# Mutating an antibody Fv against an XRE family regulator

The target, an XRE family transcriptional regulator from Lactobacillales: MYADKDKIEWLLFESGKSLYEIQKKSGVAATTVADLAHKRSSIERMRFDNAAKLTKLADQLKEEATE

The starting antibody Fv: VH: QVQLVESGAEVKKPGSSVKVSCKASGGLFKSKSISWVRQAPGRGLEWMGRFSPFYDTANYAQNFPGRVTITADKSTSTVYMELRSLTSDDTAVYYCARPDGPLAFGVWGQGTMVTVSS VL: AIRMTQSPSTLSASVGDRVTITCRASQTIDERLAWYQQKPGKAPKLLIYDAAFLESGVPSRFSGSGSGTEFTLTISSLQPDDFATYYCQQGFQVTALTFGQGTRLEIK

Co-folded model of the target and the binder:
């Protein structure tokens, strides 16, 4: 399991996924996702387990799009 | 800090092509697409397409069918937009732009004027 | 593609006025609405993203609201620097981004 800042940034700002969909599919709490998306917190300082969950979702969505 | 620097103004004849460059200072980031947006004189803004480093591909607006190609050279951190089969309706300022919020463009190039006339 | 319609097309106002510009989407775009300011000869400047969130460095007299199909940009007390053209933009259709036609805000 790993964390990748670029993948998390893509997920939040480029993927077009709603914050609700991100929280639901990643298992990361709604307030954590919202704070990142609205720039009230930073990816660099987030908990590693949450970063890994968001990174995993980004990887899943990229794989789905390339099918 | 991040700057997008575009190539210089161009004068073109109808039927020809134009290729505009957009260099990203600080490099192309995997997380950040580069879009092209044009504006005819006195007119509104029109999204043309983007290059996405995340997917290593481009996608295009439907109103330029087969006329636009957007490519990237990662070694020079430069994105290119080529518009073919030019007409006078293509006279516009061409901007490159990068998201700074969810698909919202916070960073813009200075714009490249392309004039199409005989 | 999702059509974005702004009203009014032109607005005349005086310094100190409260002004409101409306943007309507042809279908729901949730909160995926950005607002831009553009002055002649310059690139657009992002003011607001996700309908209501101010971009860094944007004065607090600017505010946005709305979701679904109807959105507003409000300037609470108009300043001389605010005379410009304003555009809305939807970011809901990630492969077909569209802008409103613009609202020109002029000095009365």
């Amino acid at each position: 399991m790993y964390a990748d800042k670029d993948k998390i940034e893509w997920l939040l700002f480029e993927s077009g996924k709603s914050l609700y969909e991100i929280q639901k599919k990643s298992g990361v709490a709604a307030t954590t996702v919202a704070d990142l998306a609205h720039k009230r917190s930073s990816i660099e300082r987030m908990r590693f387990d949450n970063a890994a969950k968001l990174t995993k979702l980004a990887d899943q969505l990229k794989e789905e799009a390339t099918e | 800090q991040v700057q997008l620097v575009e190539s210089g103004a161009e004068v073109k004849k109808p039927g020809s092509s134009v290729k505009v460059s957009c260099k990203a200072s600080g490099g192309l980031f995997k997380s950040k697409s580069i879009s092209w947006v044009r504006q005819a004189p006195g007119r509104g803004l029109e999204w043309m397409g983007r290059f996405s480093p995340f997917y290593d591909t481009a996608n295009y607006a439907q109103n330029f069918p087969g006329r636009v190609t957007i490519t990237a050279d990662k070694s020079t951190s430069t994105v290119y937009m080529e518009l073919r089969s030019l007409t006078s309706d293509d006279t516009a300022v061409y901007y490159c732009a990068r998201p700074d919020g969810p698909l919202a463009f916070g960073v813009w190039g200075q714009g490249t004027m392309v004039t199409v006339s005989s | 593609a999702i059509r974005m319609t702004q009203s009014p097309s032109t607005l005349s106002a005086s310094v100190g006025d409260r002004v409101t510009i409306t943007c309507r989407a042809s279908q729901t775009i949730d909160e995926r609405l950005a607002w831009y300011q553009q002055k002649p000869g310059k690139a657009p400047k992002l003011l607001i993203y996700d309908a209501a969130f101010l971009e860094s460095g944007v004065p607090s007299r600017f505010s946005g609201s709305g979701s679904g199909t109807e959105f507003t940009l409000t300037i609470s007390s108009l300043q001389p620097d605010d005379f410009a053209t304003y555009y809305c933009q939807q970011g809901f259709q990630v492969t077909a981004l569209t802008f409103g036609q613009g609202t020109r805000l002029e000095i009365k």

Antibody residues are marked HC (heavy chain) or LC (light chain) and numbered sequentially along each chain. Unmarked residues belong to the target. Nothing was assayed, and all structures and effects on binding are model predictions.

The site included a helical surface bearing Lys7, Glu9, Trp10, Phe13 and Glu14, with Lys62 and Ala65 nearby on another helix. It extended to Lys17 in a loop, and to His38 and Lys39 where a helix gave way to a loop.

## 1. LC F53Y

With LC F53Y, in CDR-L2, the variant scored level with the starting design, which remained the running best. Both rings rested against His38. The tyrosine also hydrogen-bonded to it, but polar groups give up water to make such bonds, which may explain the lack of net gain.

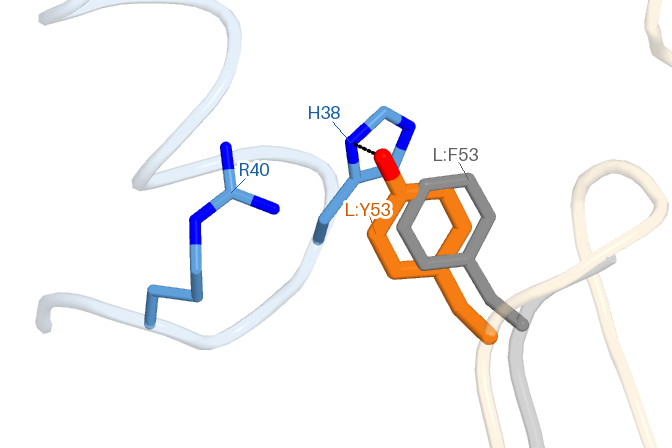
LC F53Y near His38 and Arg40, with the old side chain in gray, the new one in orange and target residues in blue. Only one of the repeated predictions is pictured each time, with dashes for its possible hydrogen bonds; some don't hold up in repeat predictions, and the text doesn't count them.

## 2. HC P102E

HC P102E, in CDR-H3, was predicted to impair binding and was dropped. Proline had packed against Phe13, whereas glutamate only grazed Leu12, Phe13, Leu19 and Ala37. A carboxylate probably suited this nonpolar patch poorly. The salt bridge from LC Glu55 to Lys39 also disappeared.

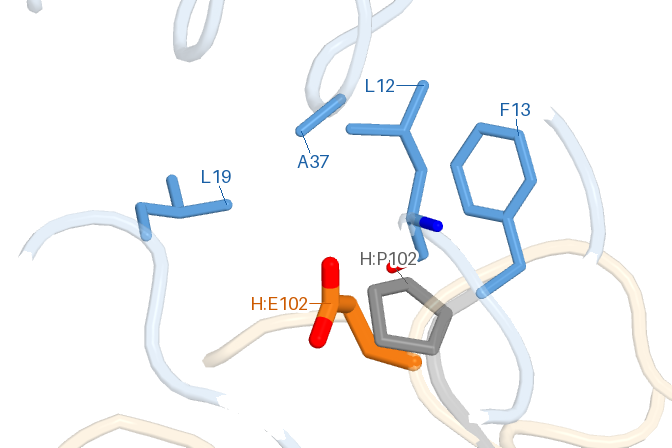
HC P102E beside Leu12, Phe13, Leu19 and Ala37.

## 3. LC V94L

LC V94L, in CDR-L3, left computed binding essentially unchanged and was not kept. Valine had brushed Glu14, Ser15 and Gly16, and leucine brushed the first two. At this edge of the interface, the extra carbon apparently found little to bury against.

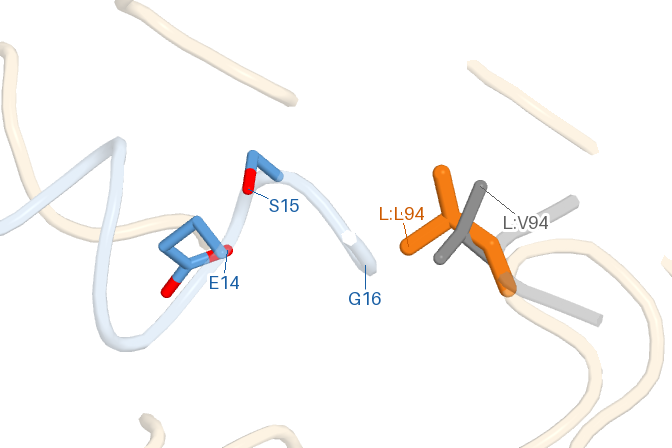
LC V94L near Glu14, Ser15 and Gly16.

## 4. LC R32D

LC R32D, in CDR-L1, made the variant far less likely to bind, by the model, and was rejected. Arginine had hydrogen-bonded to the Lys17 backbone. The short, negative aspartate presumably could not replace that long donor, but the model could not place the variant reliably, so its contacts were unknown.

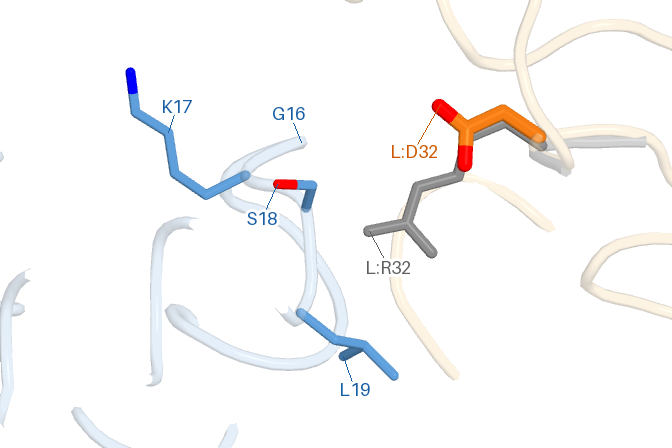
LC R32D laid onto the earlier design's pose, near Gly16, Lys17, Ser18 and Leu19.

## 5. HC Y55F and HC T57A

Computed binding went up with HC Y55F and HC T57A, both in CDR-H2, and this variant became the running best. Phenylalanine kept the tyrosine's packing against Trp10, Lys62 and Ala65 and added Thr66. Position 57 had no lasting target contact before or after.

Removing a hydroxyl may have suited the largely nonpolar surroundings, although neither mutation was tested alone. HC Lys30 also no longer lay near the like-charged Lys62, but that had happened in variant 1 without benefit.

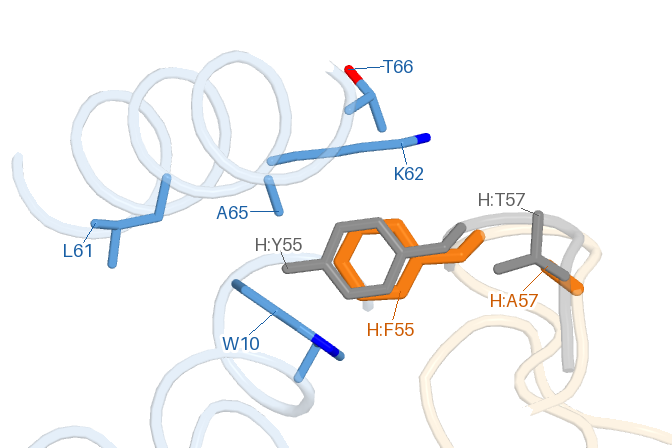
HC Y55F and HC T57A, with Trp10, Leu61, Lys62, Ala65 and Thr66.

## 6. HC K32H and HC G101I

The pairing of HC K32H in CDR-H1 with HC G101I in CDR-H3 scored below the running best and was discarded. Histidine packed against and hydrogen-bonded to Glu9, which lysine had only skimmed. Isoleucine, like glycine, scarcely met Phe13.

Meanwhile, Lys39 lost its salt bridge to HC Asp100 and its packing with LC Tyr49. A branched residue replacing glycine may have distorted the loop, though the two mutations could not be judged separately.

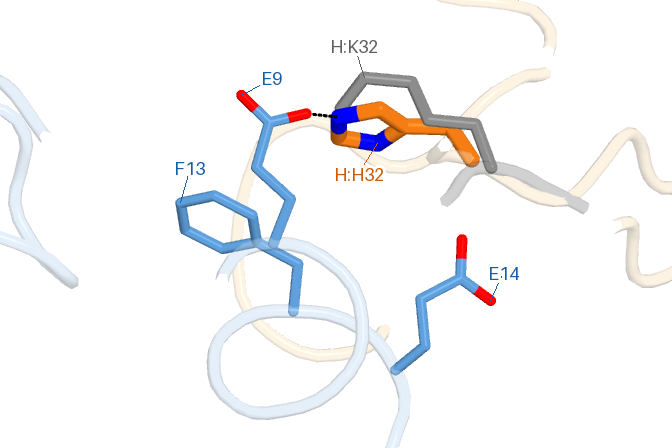
HC K32H near Glu9, Phe13 and Glu14.

## 7. HC F54W and LC Y49K

Together, HC F54W in CDR-H2 and LC Y49K in the framework were computed to be unfavorable, and neither was kept. Tryptophan preserved the phenylalanine's contacts with Lys7, Trp10 and Lys62. LC Tyr49 had lain against His38 and Lys39 and hydrogen-bonded to the His38 backbone, whereas its replacement hardly reached Lys39.

Trading that ring for a positive charge near another lysine was a plausible cost. However, HC Phe55, HC Asp100 and HC Pro102 also lost contacts, and the tryptophan could have contributed.

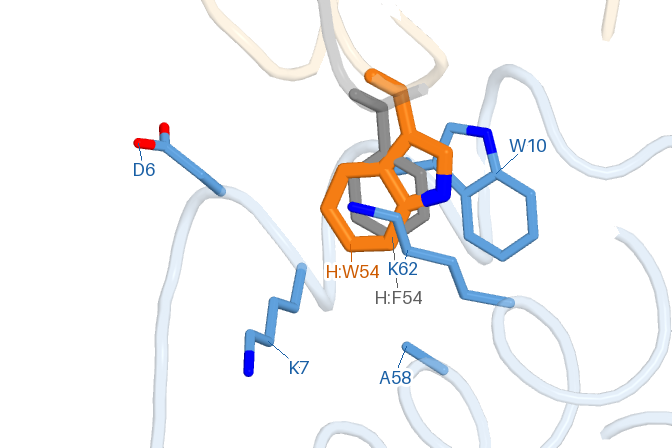
HC F54W with Asp6, Lys7, Trp10, Ala58 and Lys62.

## 8. HC F54L

HC F54L, alone in CDR-H2, lowered computed binding and was set aside. Phenylalanine had packed against Lys7, Trp10 and Lys62, with a backbone hydrogen bond to Lys62. Leucine retained only Trp10. Hydrophobicity seemed insufficient without a flat ring broad enough to span the indole and the lysines' carbon chains.

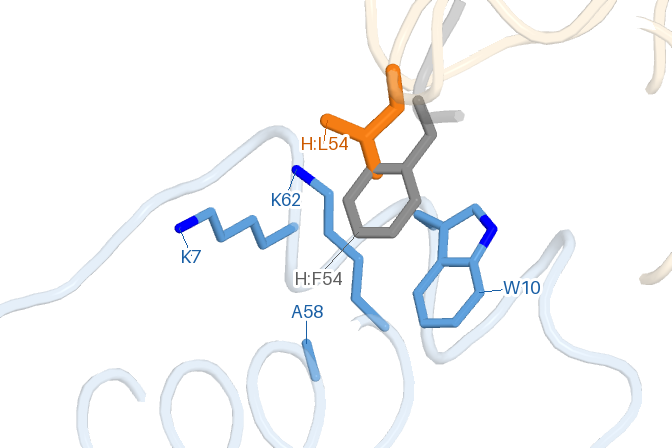
HC F54L among Lys7, Trp10, Ala58 and Lys62.

## 9. HC P99V

HC P99V, in CDR-H3, was predicted to improve binding and joined HC Y55F and HC T57A in the running best. Both proline and valine packed against Glu14, and HC Phe55 lost its contact with Thr66, so the contacts did not explain the gain. Releasing proline's backbone constraint may have let the loop settle better.

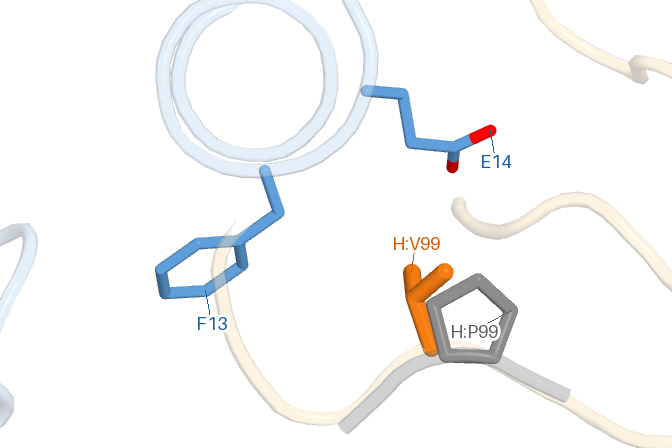
HC P99V beside Phe13 and Glu14.

## 10. HC S31T and HC F54V

Computed binding fell sharply with HC S31T in CDR-H1 and HC F54V in CDR-H2, so both were dropped. Threonine stayed against Asp6 but lacked the serine's hydrogen bond to Glu9. Valine still met Trp10 and Lys62, but lost Lys7, Ala58 and the backbone hydrogen bond to Lys62. A side chain too small for its space would fit the leucine result, though threonine's share was unknown.

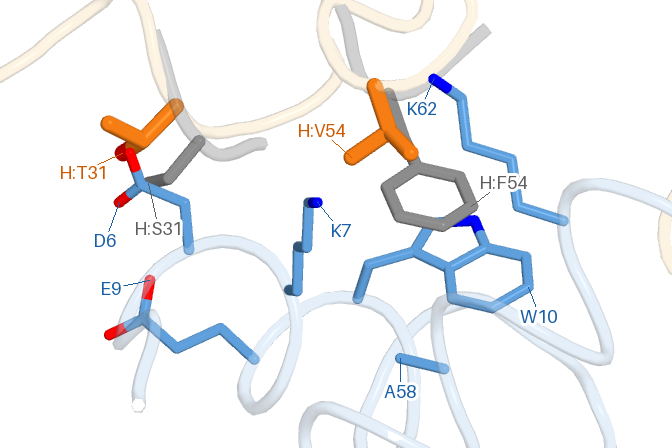
HC S31T and HC F54V, with Asp6, Lys7, Glu9, Trp10, Ala58 and Lys62.

## 11. HC P102L and LC V94H

The variant carrying HC P102L in CDR-H3 and LC V94H in CDR-L3 was less likely to bind, by the model, and was not retained. Leucine added Ala37 to proline's contact with Phe13, and histidine settled against Gly16, which valine had only brushed. Yet the HC Asp100 bridge to Lys39 was lost, as was HC Phe54's packing on Ala58. Proline's rigidity may have mattered more than extra surface, but the pairing left the cause open.

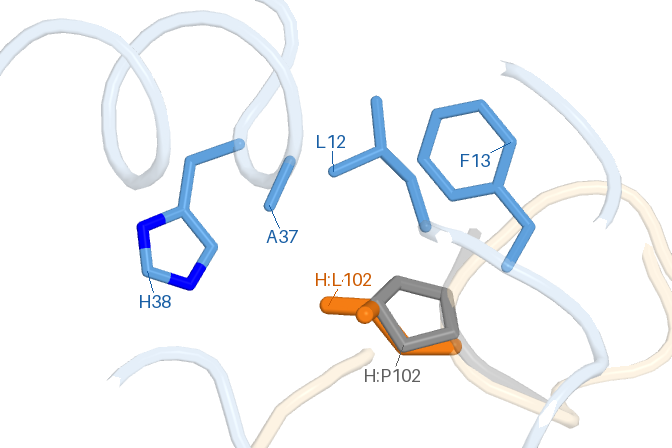
HC P102L near Leu12, Phe13, Ala37 and His38.

## 12. HC F54W and HC G101P

Combining HC F54W in CDR-H2 with HC G101P in CDR-H3 gave a variant that scored far below the running best and was rejected. Tryptophan again kept the phenylalanine's contacts, while proline, like glycine, only skimmed Lys39.

That lysine lost its hydrogen bond to the HC Asp100 backbone, its packing with LC Tyr49 and its bridge to LC Glu55. This suggested that proline forced an unsuitable loop shape, without ruling out a cost from tryptophan.

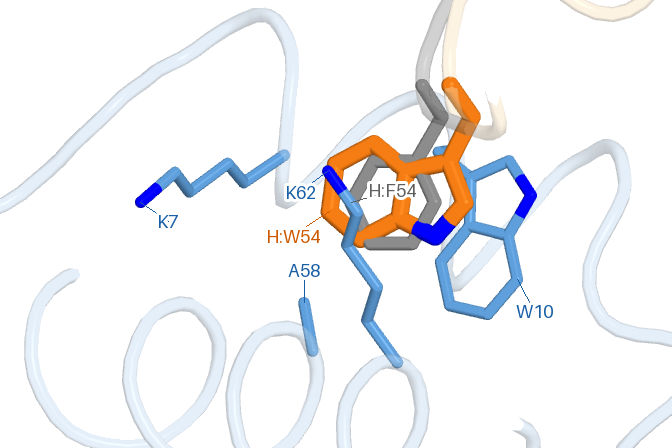
HC F54W among Lys7, Trp10, Ala58 and Lys62.

## 13. HC G101D

HC G101D, in CDR-H3, was computed to be neutral, and glycine stayed. Aspartate formed a salt bridge with Lys39, which glycine had hardly contacted, but HC Asp100 lost its own bridge and LC Tyr49 stopped packing on that lysine. The new charge seemed to replace an interaction rather than add one.

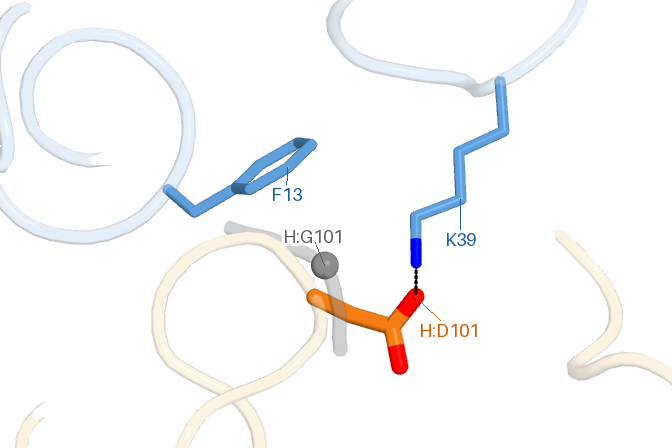
HC G101D near Phe13 and Lys39.

## 14. HC G101D and LC D50N

When HC G101D was paired with LC D50N in CDR-L2, computed binding went down, and the running best stood. The Lys39 bridge again passed from HC Asp100 to HC Asp101. Asparagine lost the hydrogen bond that LC Asp50 had made to His38, and LC Glu55 lost its bridge to Lys39.

Because HC G101D alone had been neutral, the comparison pointed to LC D50N, at least in this background. A carboxylate probably partnered His38 better than a neutral amide.

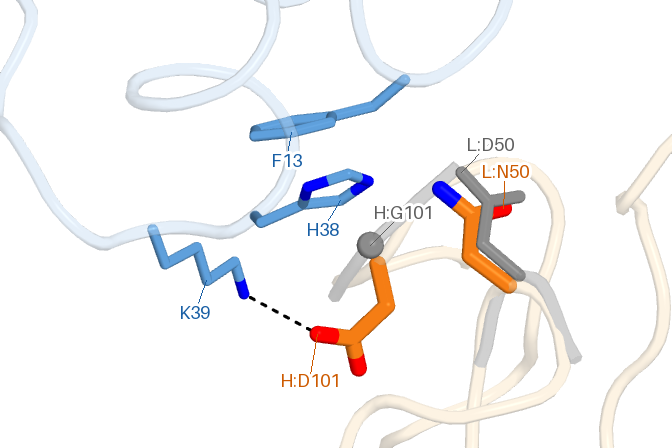
HC G101D and LC D50N, with Phe13, His38 and Lys39.

## 15. HC F54I

HC F54I, in CDR-H2, was predicted to impair binding severely and was discarded. Isoleucine kept Lys7, Trp10 and the backbone hydrogen bond, but no longer packed against Ala58 or Lys62. Neighboring HC Phe55 lost Ala65. Like leucine and valine, it apparently could not fill the space as the ring had.

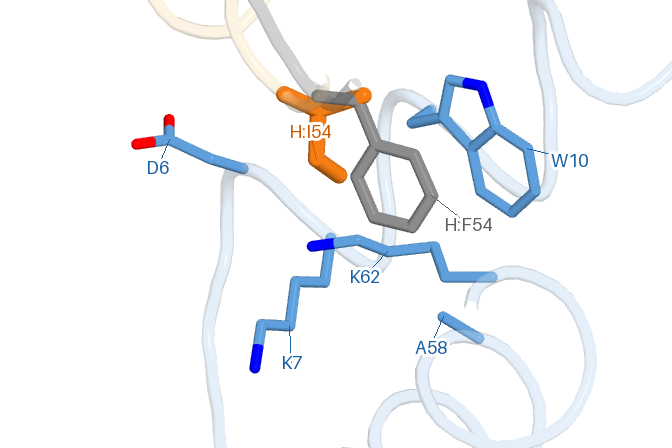
HC F54I with Asp6, Lys7, Trp10, Ala58 and Lys62.

## 16. HC S33N

With HC S33N, in CDR-H1, the variant scored about the same as the running best and was not adopted. The backbone hydrogen bond to Glu14 survived, while serine's side-chain bond gave way to packing. HC Ser31 lost its bond to Glu9, but HC Phe55 reached Thr66 and HC Val99 reached Phe13. These changes may have canceled out.

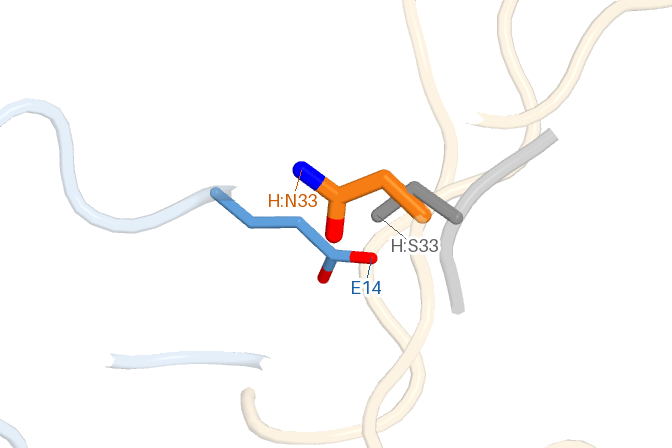
HC S33N beside Glu14.

## 17. HC L28F

HC L28F, in CDR-H1, made no clear difference to predicted binding and was left out. Neither side chain held a target contact, so the ring had no evident partner, although HC Phe55 regained Thr66.

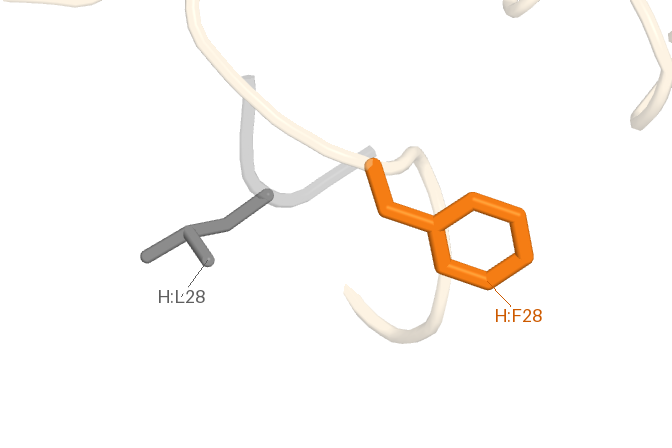
HC L28F, with the old binder laid onto the new pose and no target residue close enough to draw.

## 18. HC F55L and HC P102A

HC F55L in CDR-H2 with HC P102A in CDR-H3 was computed to be unfavorable, and the running best was retained. Leucine kept Trp10 and Lys62 but lost Ala65, and alanine only grazed Phe13, where proline had packed. HC Ser31 also lost its bond to Glu9. Both mutations trimmed nonpolar contact, so either could have been responsible.

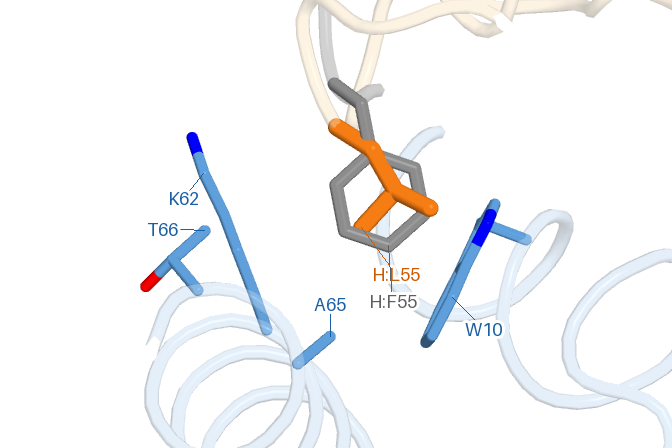
HC F55L near Trp10, Lys62, Ala65 and Thr66.

## The final design and the target's preferences

The overall best was variant 9, carrying HC Y55F, HC T57A and HC P99V. It scored far above the starting design, and its interface was predicted with confidence.

Its sequence: VH: QVQLVESGAEVKKPGSSVKVSCKASGGLFKSKSISWVRQAPGRGLEWMGRFSPFFDAANYAQNFPGRVTITADKSTSTVYMELRSLTSDDTAVYYCARVDGPLAFGVWGQGTMVTVSS VL: AIRMTQSPSTLSASVGDRVTITCRASQTIDERLAWYQQKPGKAPKLLIYDAAFLESGVPSRFSGSGSGTEFTLTISSLQPDDFATYYCQQGFQVTALTFGQGTRLEIK

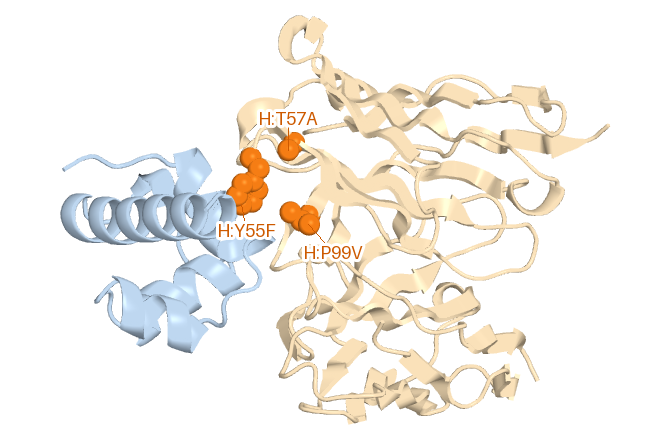
The final complex, with the target in pale blue, the binder in pale orange and side chains that differ from the start as orange spheres.

The predictions favored two phenylalanines at HC 54 and HC 55, covering Trp10 and the surface around Lys62. Support was strongest at HC 54, where aliphatic replacements fared poorly and tryptophan appeared only in unfavorable pairs. In CDR-H3, they favored valine over proline at HC 99, a flexible glycine at HC 101 (with aspartate tolerated) and proline against Phe13 at HC 102.

The modelled polar contacts called for a long hydrogen-bond donor, LC Arg32, at the Lys17 backbone. Around His38 and Lys39, the favored arrangement combined the aromatic LC Tyr49 and LC Phe53 with the acidic LC Asp50, LC Glu55 and HC Asp100. Small polar residues at HC 31 and HC 33 met Glu9 and Glu14, and the HC Leu103 backbone paired with that of Phe13.

The predictions argued against an acid at LC 32 or HC 102, against losing the ring at HC 54 and, more tentatively, against bulk or rigidity at HC 101. A new hydrogen bond or salt bridge did not by itself raise computed binding, particularly when it displaced an existing one.